# Nanobody substitutions at a head-tail adaptor interface

The target was the head-tail adaptor protein from Herpetosiphon.

Target sequence: MMAIDAHFNHRCEVQRAETTQDDYNTDILTWKTHLTDVACRLVIKEERVQRTDDAERAVITTYALMVRAGTDIQHGDRIVNLVIDGVATTGGYRIDQIKPRRAASQRHITCTVEYFHDRS

Starting nanobody, numbered sequentially rather than by an antibody scheme: QVQLVESGGGLVQAGGSLRLSCAASGSISHIYLWGWYRQAPGKQREVVATSLSPDDTNYADSVKGRFTISRDNDKNTVDLQMNNLKPEDTADYYCRAIAATGSSDFESYWGQGTQVTVSS

Every structure and binding outcome described here came from computation, not from experiment.

## CDR1 and CDR3 around target Leu29 and Trp31

In trial 1, the binder substitutions p.Tyr32Trp/p.Arg96Ser were predicted to weaken binding greatly. In the starting design, CDR1 Tyr32 lay against target Leu29, Trp31 and Gly76 and hydrogen-bonded to the Gly76 backbone, while CDR3 Arg96 touched target Thr26 and bonded to the Asp27 backbone. The variant could not be placed reliably. Tryptophan lacks tyrosine's hydroxyl and serine lacks arginine's reach, so either could have been responsible. The starting design remained the template, the best design so far.

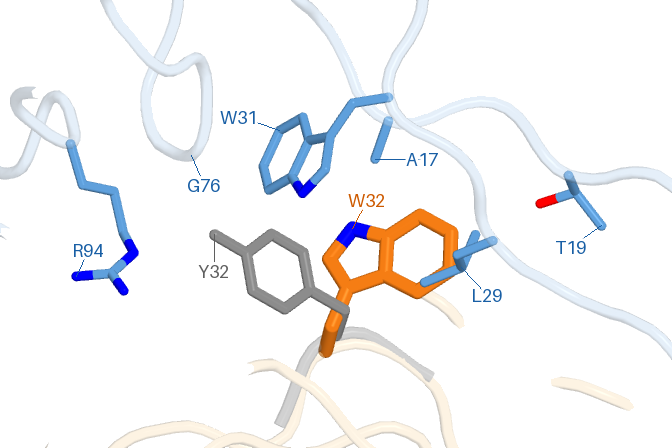
Binder p.Tyr32Trp overlaid on the template's pose, with the old side chain gray, the new one orange and target residues, including Leu29, Trp31 and Gly76, blue. Only one of the repeated predictions is pictured each time, with dashes for its possible hydrogen bonds; the text counts only contacts that most of the models share.

Trial 2, p.Ser104Asn/p.Phe106Val, gave much lower predicted affinity. Binder Ser104 had used its backbone to hydrogen-bond with target Trp31 and Arg78, and binder Phe106 had rested against target Ala17, Leu29, Thr30 and Trp31. No dependable complex emerged. Valine probably could not cover the same surface as an aromatic ring, although this trial did not separate the two substitutions.

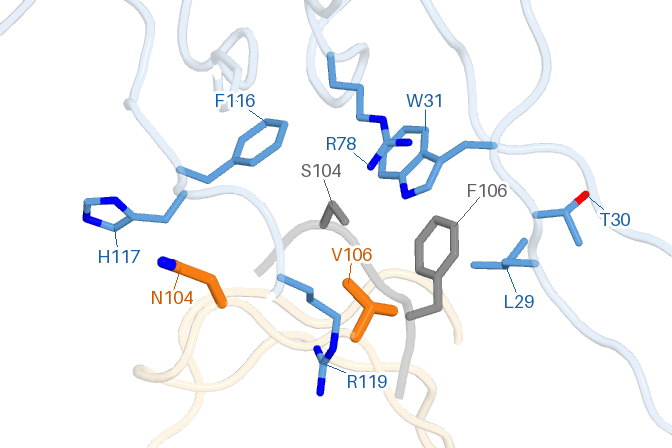
Binder p.Ser104Asn/p.Phe106Val overlaid on the template's pose near target Leu29, Trp31, Arg78 and Phe116.

## CDR3 beside the target's C-terminal segment

Trial 3 introduced p.Gly102Pro, and predicted binding was improved. The glycine had only grazed target Phe116, and the proline only grazed Phe116 and His117. Elsewhere, binder Ser104 gained a hydrogen bond to target Arg78, while binder Arg96 lost its contact with target Thr26. Proline restricts the backbone, so it may have helped by holding CDR3 in a suitable shape. This variant became the template.

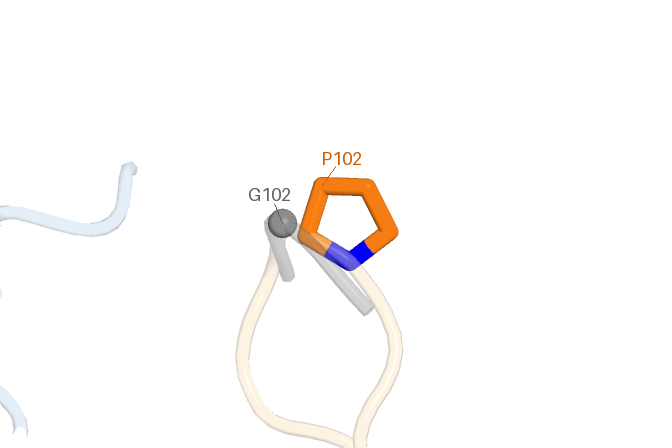
Binder p.Gly102Pro, with no target residue near enough to be drawn.

In trial 4, p.Pro102Glu/p.Ser103Ile was expected to reduce affinity sharply. Binder Glu102 found no lasting partner, and Ile103 made a backbone hydrogen bond to target Arg119, which the serine had merely brushed. The binder shifted, bringing its His30 and Tyr32 to target Arg94 and its Asp105 into a salt bridge with target Arg78. However, the bonds from binder Tyr32 to target Gly76 and from binder Ser104 to target Trp31 disappeared. The new contacts apparently did not repay these losses and the removal of the proline.

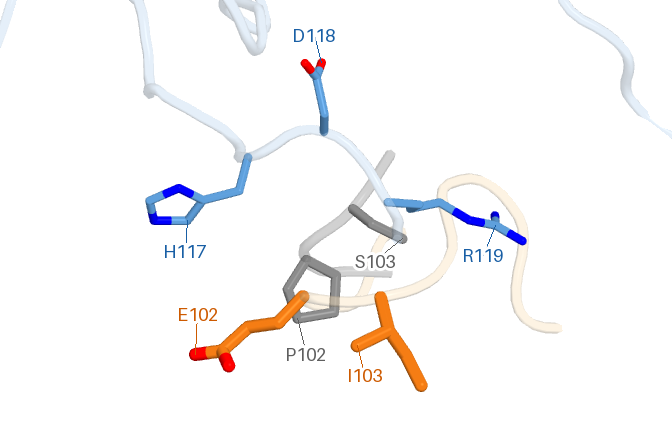
Binder p.Pro102Glu/p.Ser103Ile beside target His117, Asp118 and Arg119.

## Side chains facing the target's strands

After p.Leu33Phe/p.Ser104Ile in trial 5, predicted binding was essentially unchanged, and the template was kept. Binder Phe33 retained leucine's contact with target Asp27 but exchanged Leu29 for Thr19. Binder Ile104 gave up serine's bonds to target Trp31 and Arg78 and its contact with Phe116. Neighboring Asp105 may have compensated, since it gained a hydrogen bond to target Trp31 and a salt bridge with Arg78.

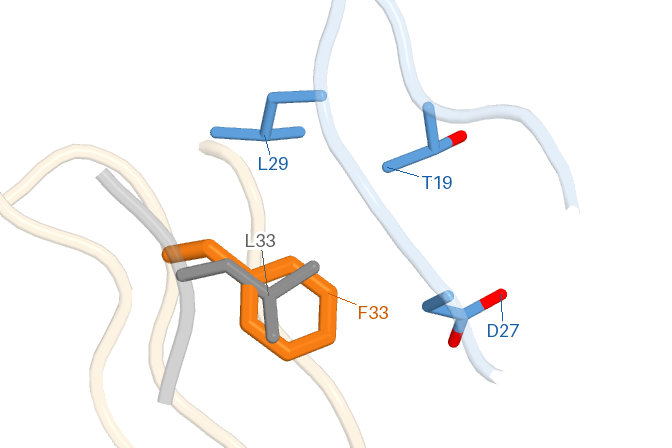
Binder p.Leu33Phe with target Thr19, Asp27 and Leu29.

Trial 6, p.Tyr32Asn/p.Phe106Trp, was predicted to impair binding severely. Both original rings had lain against target Ala17, Leu29 and Trp31, and the variant had no trustworthy placement. Asparagine offers little nonpolar surface and tryptophan needs extra room, so this shared patch may have been underfilled on one side, crowded on the other, or both.

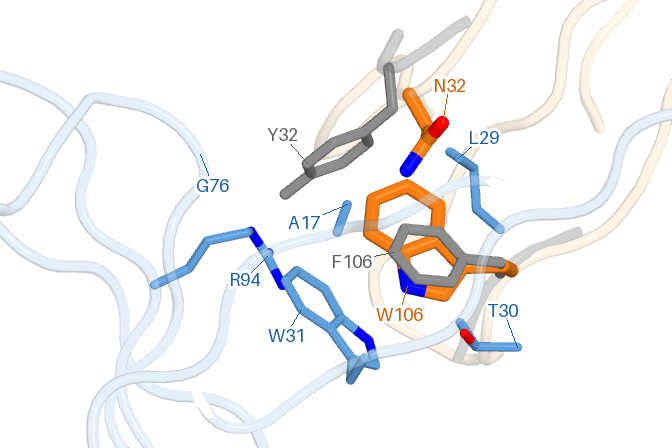
Binder p.Tyr32Asn/p.Phe106Trp overlaid on the template's pose near target Ala17, Leu29, Trp31 and Gly76.

With p.Phe106Tyr alone in trial 7, predicted affinity was far lower. Adding a single hydroxyl left the binder's position uncertain. The site that phenylalanine had occupied, among target Ala17, Leu29, Thr30 and Trp31, probably offered either no space or no hydrogen-bonding partner for that group. Burying an unpaired hydroxyl is costly because it must first give up its bonds to water.

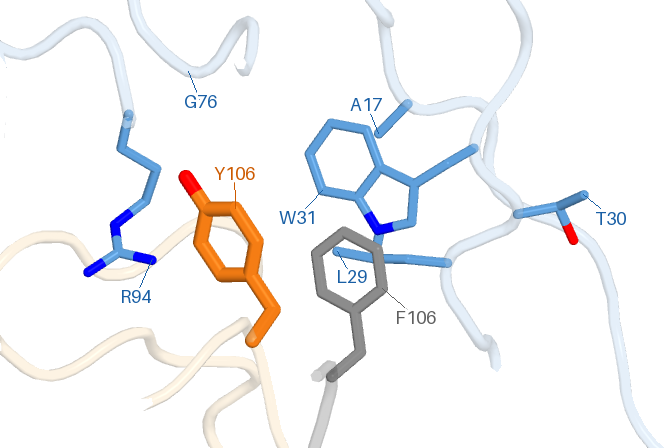
Binder p.Phe106Tyr near target Ala17, Leu29, Thr30 and Trp31.

Trial 8 combined p.Ile98Val/p.Ser104Thr, and predicted binding was reduced. Binder Val98 still touched target Leu29, and binder Thr104 kept serine's interactions with target Trp31, Arg78 and Phe116. Binder Arg96 and Ser103 even gained contacts with target Thr26 and Arg119, respectively. The contacts therefore did not explain the decline.

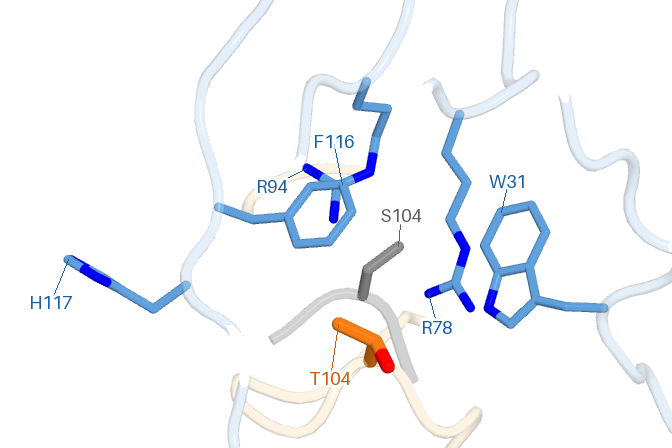
Binder p.Ser104Thr near target Trp31, Arg78 and Phe116.

In trial 9, p.Ile98Phe was predicted to weaken binding substantially. The CDR3 isoleucine had sat against target Leu29, whereas the variant yielded no reliable binding geometry. Both side chains are hydrophobic, which suggested that size and shape mattered here, with a rigid ring fitting less well than a branched aliphatic group.

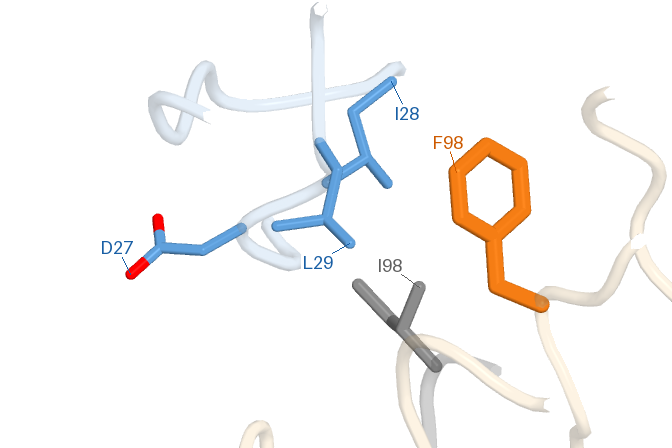
Binder p.Ile98Phe beside target Asp27, Ile28 and Leu29.

## CDR1 near target His75

Trial 10, p.His30Tyr, left predicted affinity about the same. The histidine had contacted target His75, and the tyrosine reached both His75 and Gly76. The wider contact brought no evident benefit, so the template kept histidine.

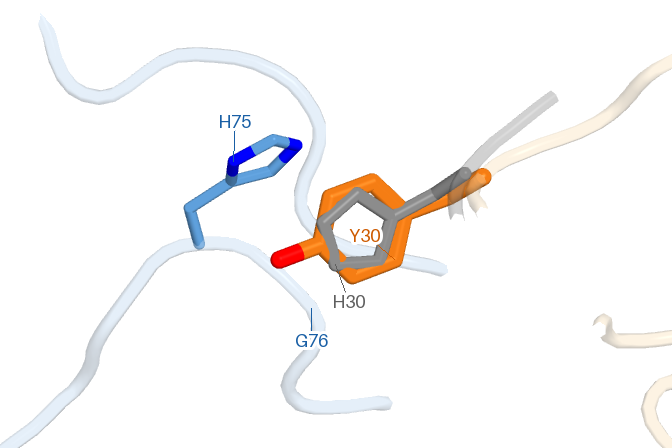
Binder p.His30Tyr with target His75 and Gly76.

## Along the CDR3 loop

For p.Ile98Asp/p.Pro102Phe in trial 11, predicted binding was greatly reduced. No credible complex was obtained. Aspartate put a charge where isoleucine had met nonpolar target Leu29, and phenylalanine removed the backbone restraint of a proline that scarcely reached the target. Either substitution could have accounted for the loss.

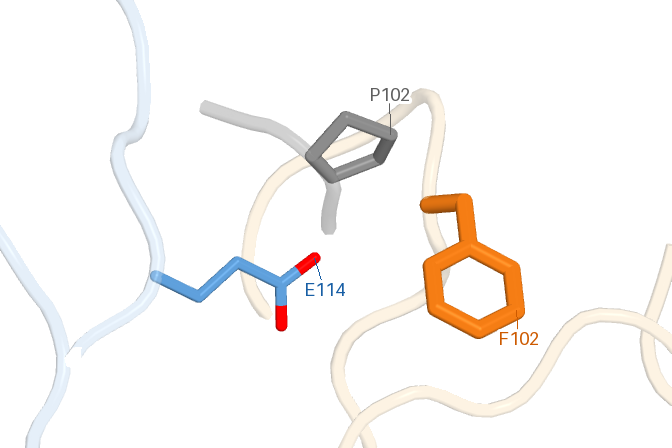
Binder p.Pro102Phe overlaid on the template's pose near target Glu114.

Trial 12, p.Ser104Asp/p.Glu107Asp, was expected to reduce affinity. Binder Asp104 formed a salt bridge with target Arg78 and stayed against Phe116, but lost the backbone hydrogen bonds to Trp31 and Arg78. Binder residue 107 had no persistent contact in either form. The charge pair may have been worth less than the bonds it displaced, though an indirect effect of Asp107 remained possible.

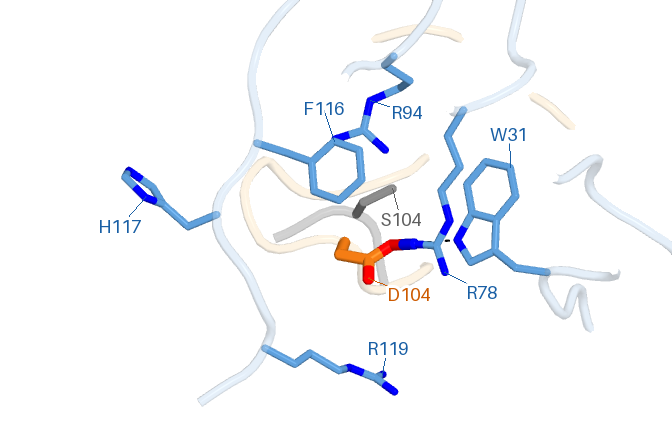
Binder p.Ser104Asp near target Trp31, Arg78 and Phe116.

## The CDRs across target Asp27, Trp31 and Arg94

In trial 13, p.Leu52Tyr/p.Ser104Asn was predicted to strengthen binding. In CDR2, Leu52 had touched target Thr19, whereas Tyr52 lay against target Leu29 and hydrogen-bonded to Asp27. A ring bearing a hydroxyl suits such neighboring nonpolar and acidic groups. Binder Asn104 preserved the backbone bonds to target Trp31 and Arg78 and the Phe116 contact, though not serine's additional bond to Arg78.

Binder His30 and Tyr32 picked up target Arg94, the former leaving target His75 and the latter Ala17 and Leu29, while binder Arg96 regained target Thr26. Neither substitution could be credited alone, and both entered the template. The tolerance of asparagine here pointed to p.Phe106Val as the likelier problem in trial 2.

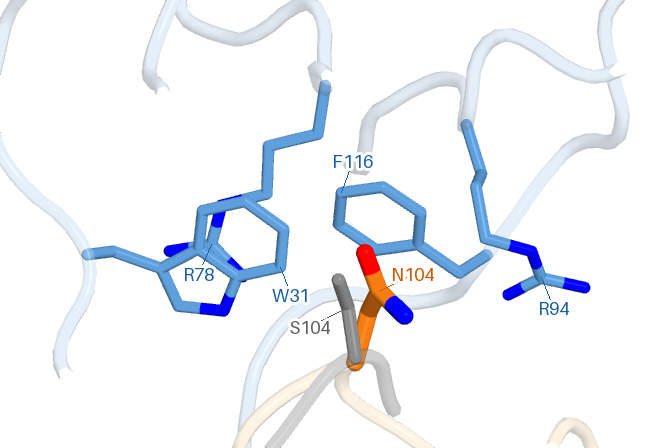
Binder p.Ser104Asn with target Trp31, Arg78, Arg94 and Phe116.

Trial 14 added p.Ser29Glu/p.Ala100Val, and predicted affinity was higher. Binder Glu29, like the serine, made no stable contact, and Val100 lightly brushed target Trp31 and Arg94 where alanine had had no steady partner. Meanwhile, binder His30 gained hydrogen bonds to target Arg94 and Glu114, and binder Tyr32 returned to target Leu29. The benefit may thus have been indirect, arising from how the loops settled. Both substitutions were carried forward.

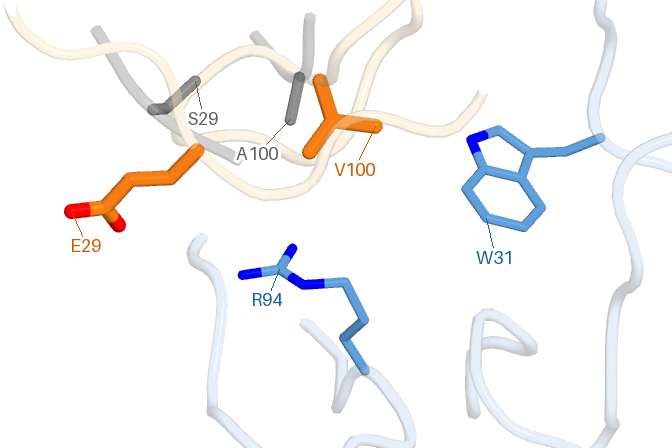
Binder p.Ser29Glu/p.Ala100Val with target Trp31 and Arg94.

## The target strand from Thr26 to Trp31

Trial 15, p.Arg96Trp/p.Phe106Leu, was predicted to impair binding heavily. The variant could not be positioned with confidence. Tryptophan was unlikely to reproduce arginine's bond to the target Asp27 backbone, and leucine lacked the flat ring that had met target Ala17, Leu29, Thr30 and Trp31. Their separate effects remained unknown.

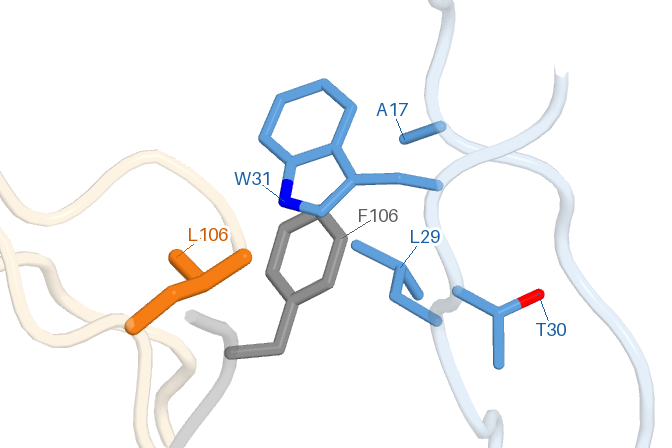
Binder p.Phe106Leu overlaid on the template's pose near target Ala17, Leu29, Thr30 and Trp31.

In trial 16, p.Leu33Ile/p.Tyr52Asp gave far lower predicted affinity. In the template, binder Leu33 touched target Asp27, while binder Tyr52 hydrogen-bonded to target Thr19 and Asp27 and lay against Thr19 and Leu29. No reliable arrangement was found for the variant. Aspartate removed the ring and may have been repelled by target Asp27, but isoleucine's different branching could also have contributed.

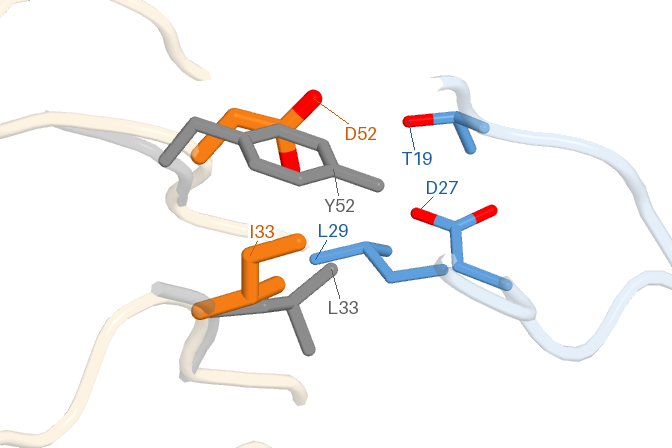
Binder p.Leu33Ile/p.Tyr52Asp overlaid on the template's pose near target Thr19, Asp27 and Leu29.

## The whole interface

The best design was the template from trial 14, carrying p.Ser29Glu/p.Leu52Tyr/p.Ala100Val/p.Gly102Pro/p.Ser104Asn. Its interface was modelled with confidence, and its predicted binding was greatly improved over the start.

Final sequence: QVQLVESGGGLVQAGGSLRLSCAASGSIEHIYLWGWYRQAPGKQREVVATSYSPDDTNYADSVKGRFTISRDNDKNTVDLQMNNLKPEDTADYYCRAIAVTPSNDFESYWGQGTQVTVSS

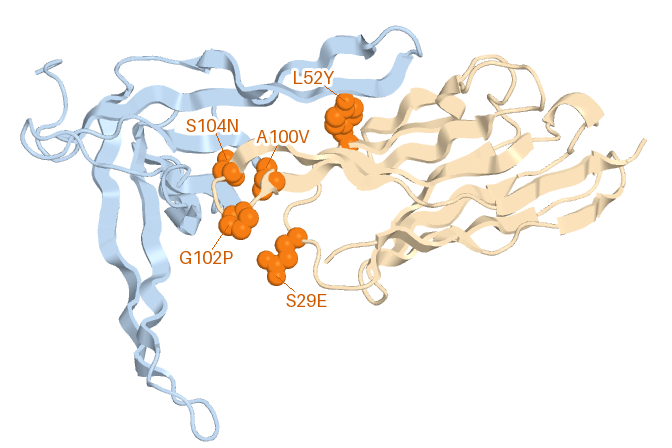
The final complex, with the target pale blue, the binder pale orange and side chains that differ from the start as orange spheres.

The predictions favored a binder that covered target Leu29 and Trp31 with closely fitted side chains: phenylalanine at 106, tyrosine at 32 with its bond to the target Gly76 backbone, and isoleucine at 98. The evidence was clearest for positions 106 and 98, where single substitutions were tested. Alongside them, binder Arg96 and Leu33 met target Asp27, and the untested framework residues Tyr37 and Trp110 touched target Thr26, with binder Gln44 against target Tyr24.

Around this core, the favored binder had a tyrosine at 52 reaching target Thr19 and Asp27, a histidine at 30 bonding to target Arg94 and Glu114, and a proline at 102. At 104, it had a small, neutral polar residue whose backbone bonded to target Trp31 and Arg78. Support for binder Tyr52, Asn104, Glu29 and Val100 came only from paired substitutions.

The predictions argued against a hydroxyl on the binder's ring at 106 or an aromatic ring at 98. Less directly, they disfavored resizing residue 106, replacing Tyr32, Arg96 or Pro102, and placing aspartate at 52, 98 or 104. Extra contacts alone did not ensure higher predicted affinity, and the gains came from substitutions that left the core residues in place.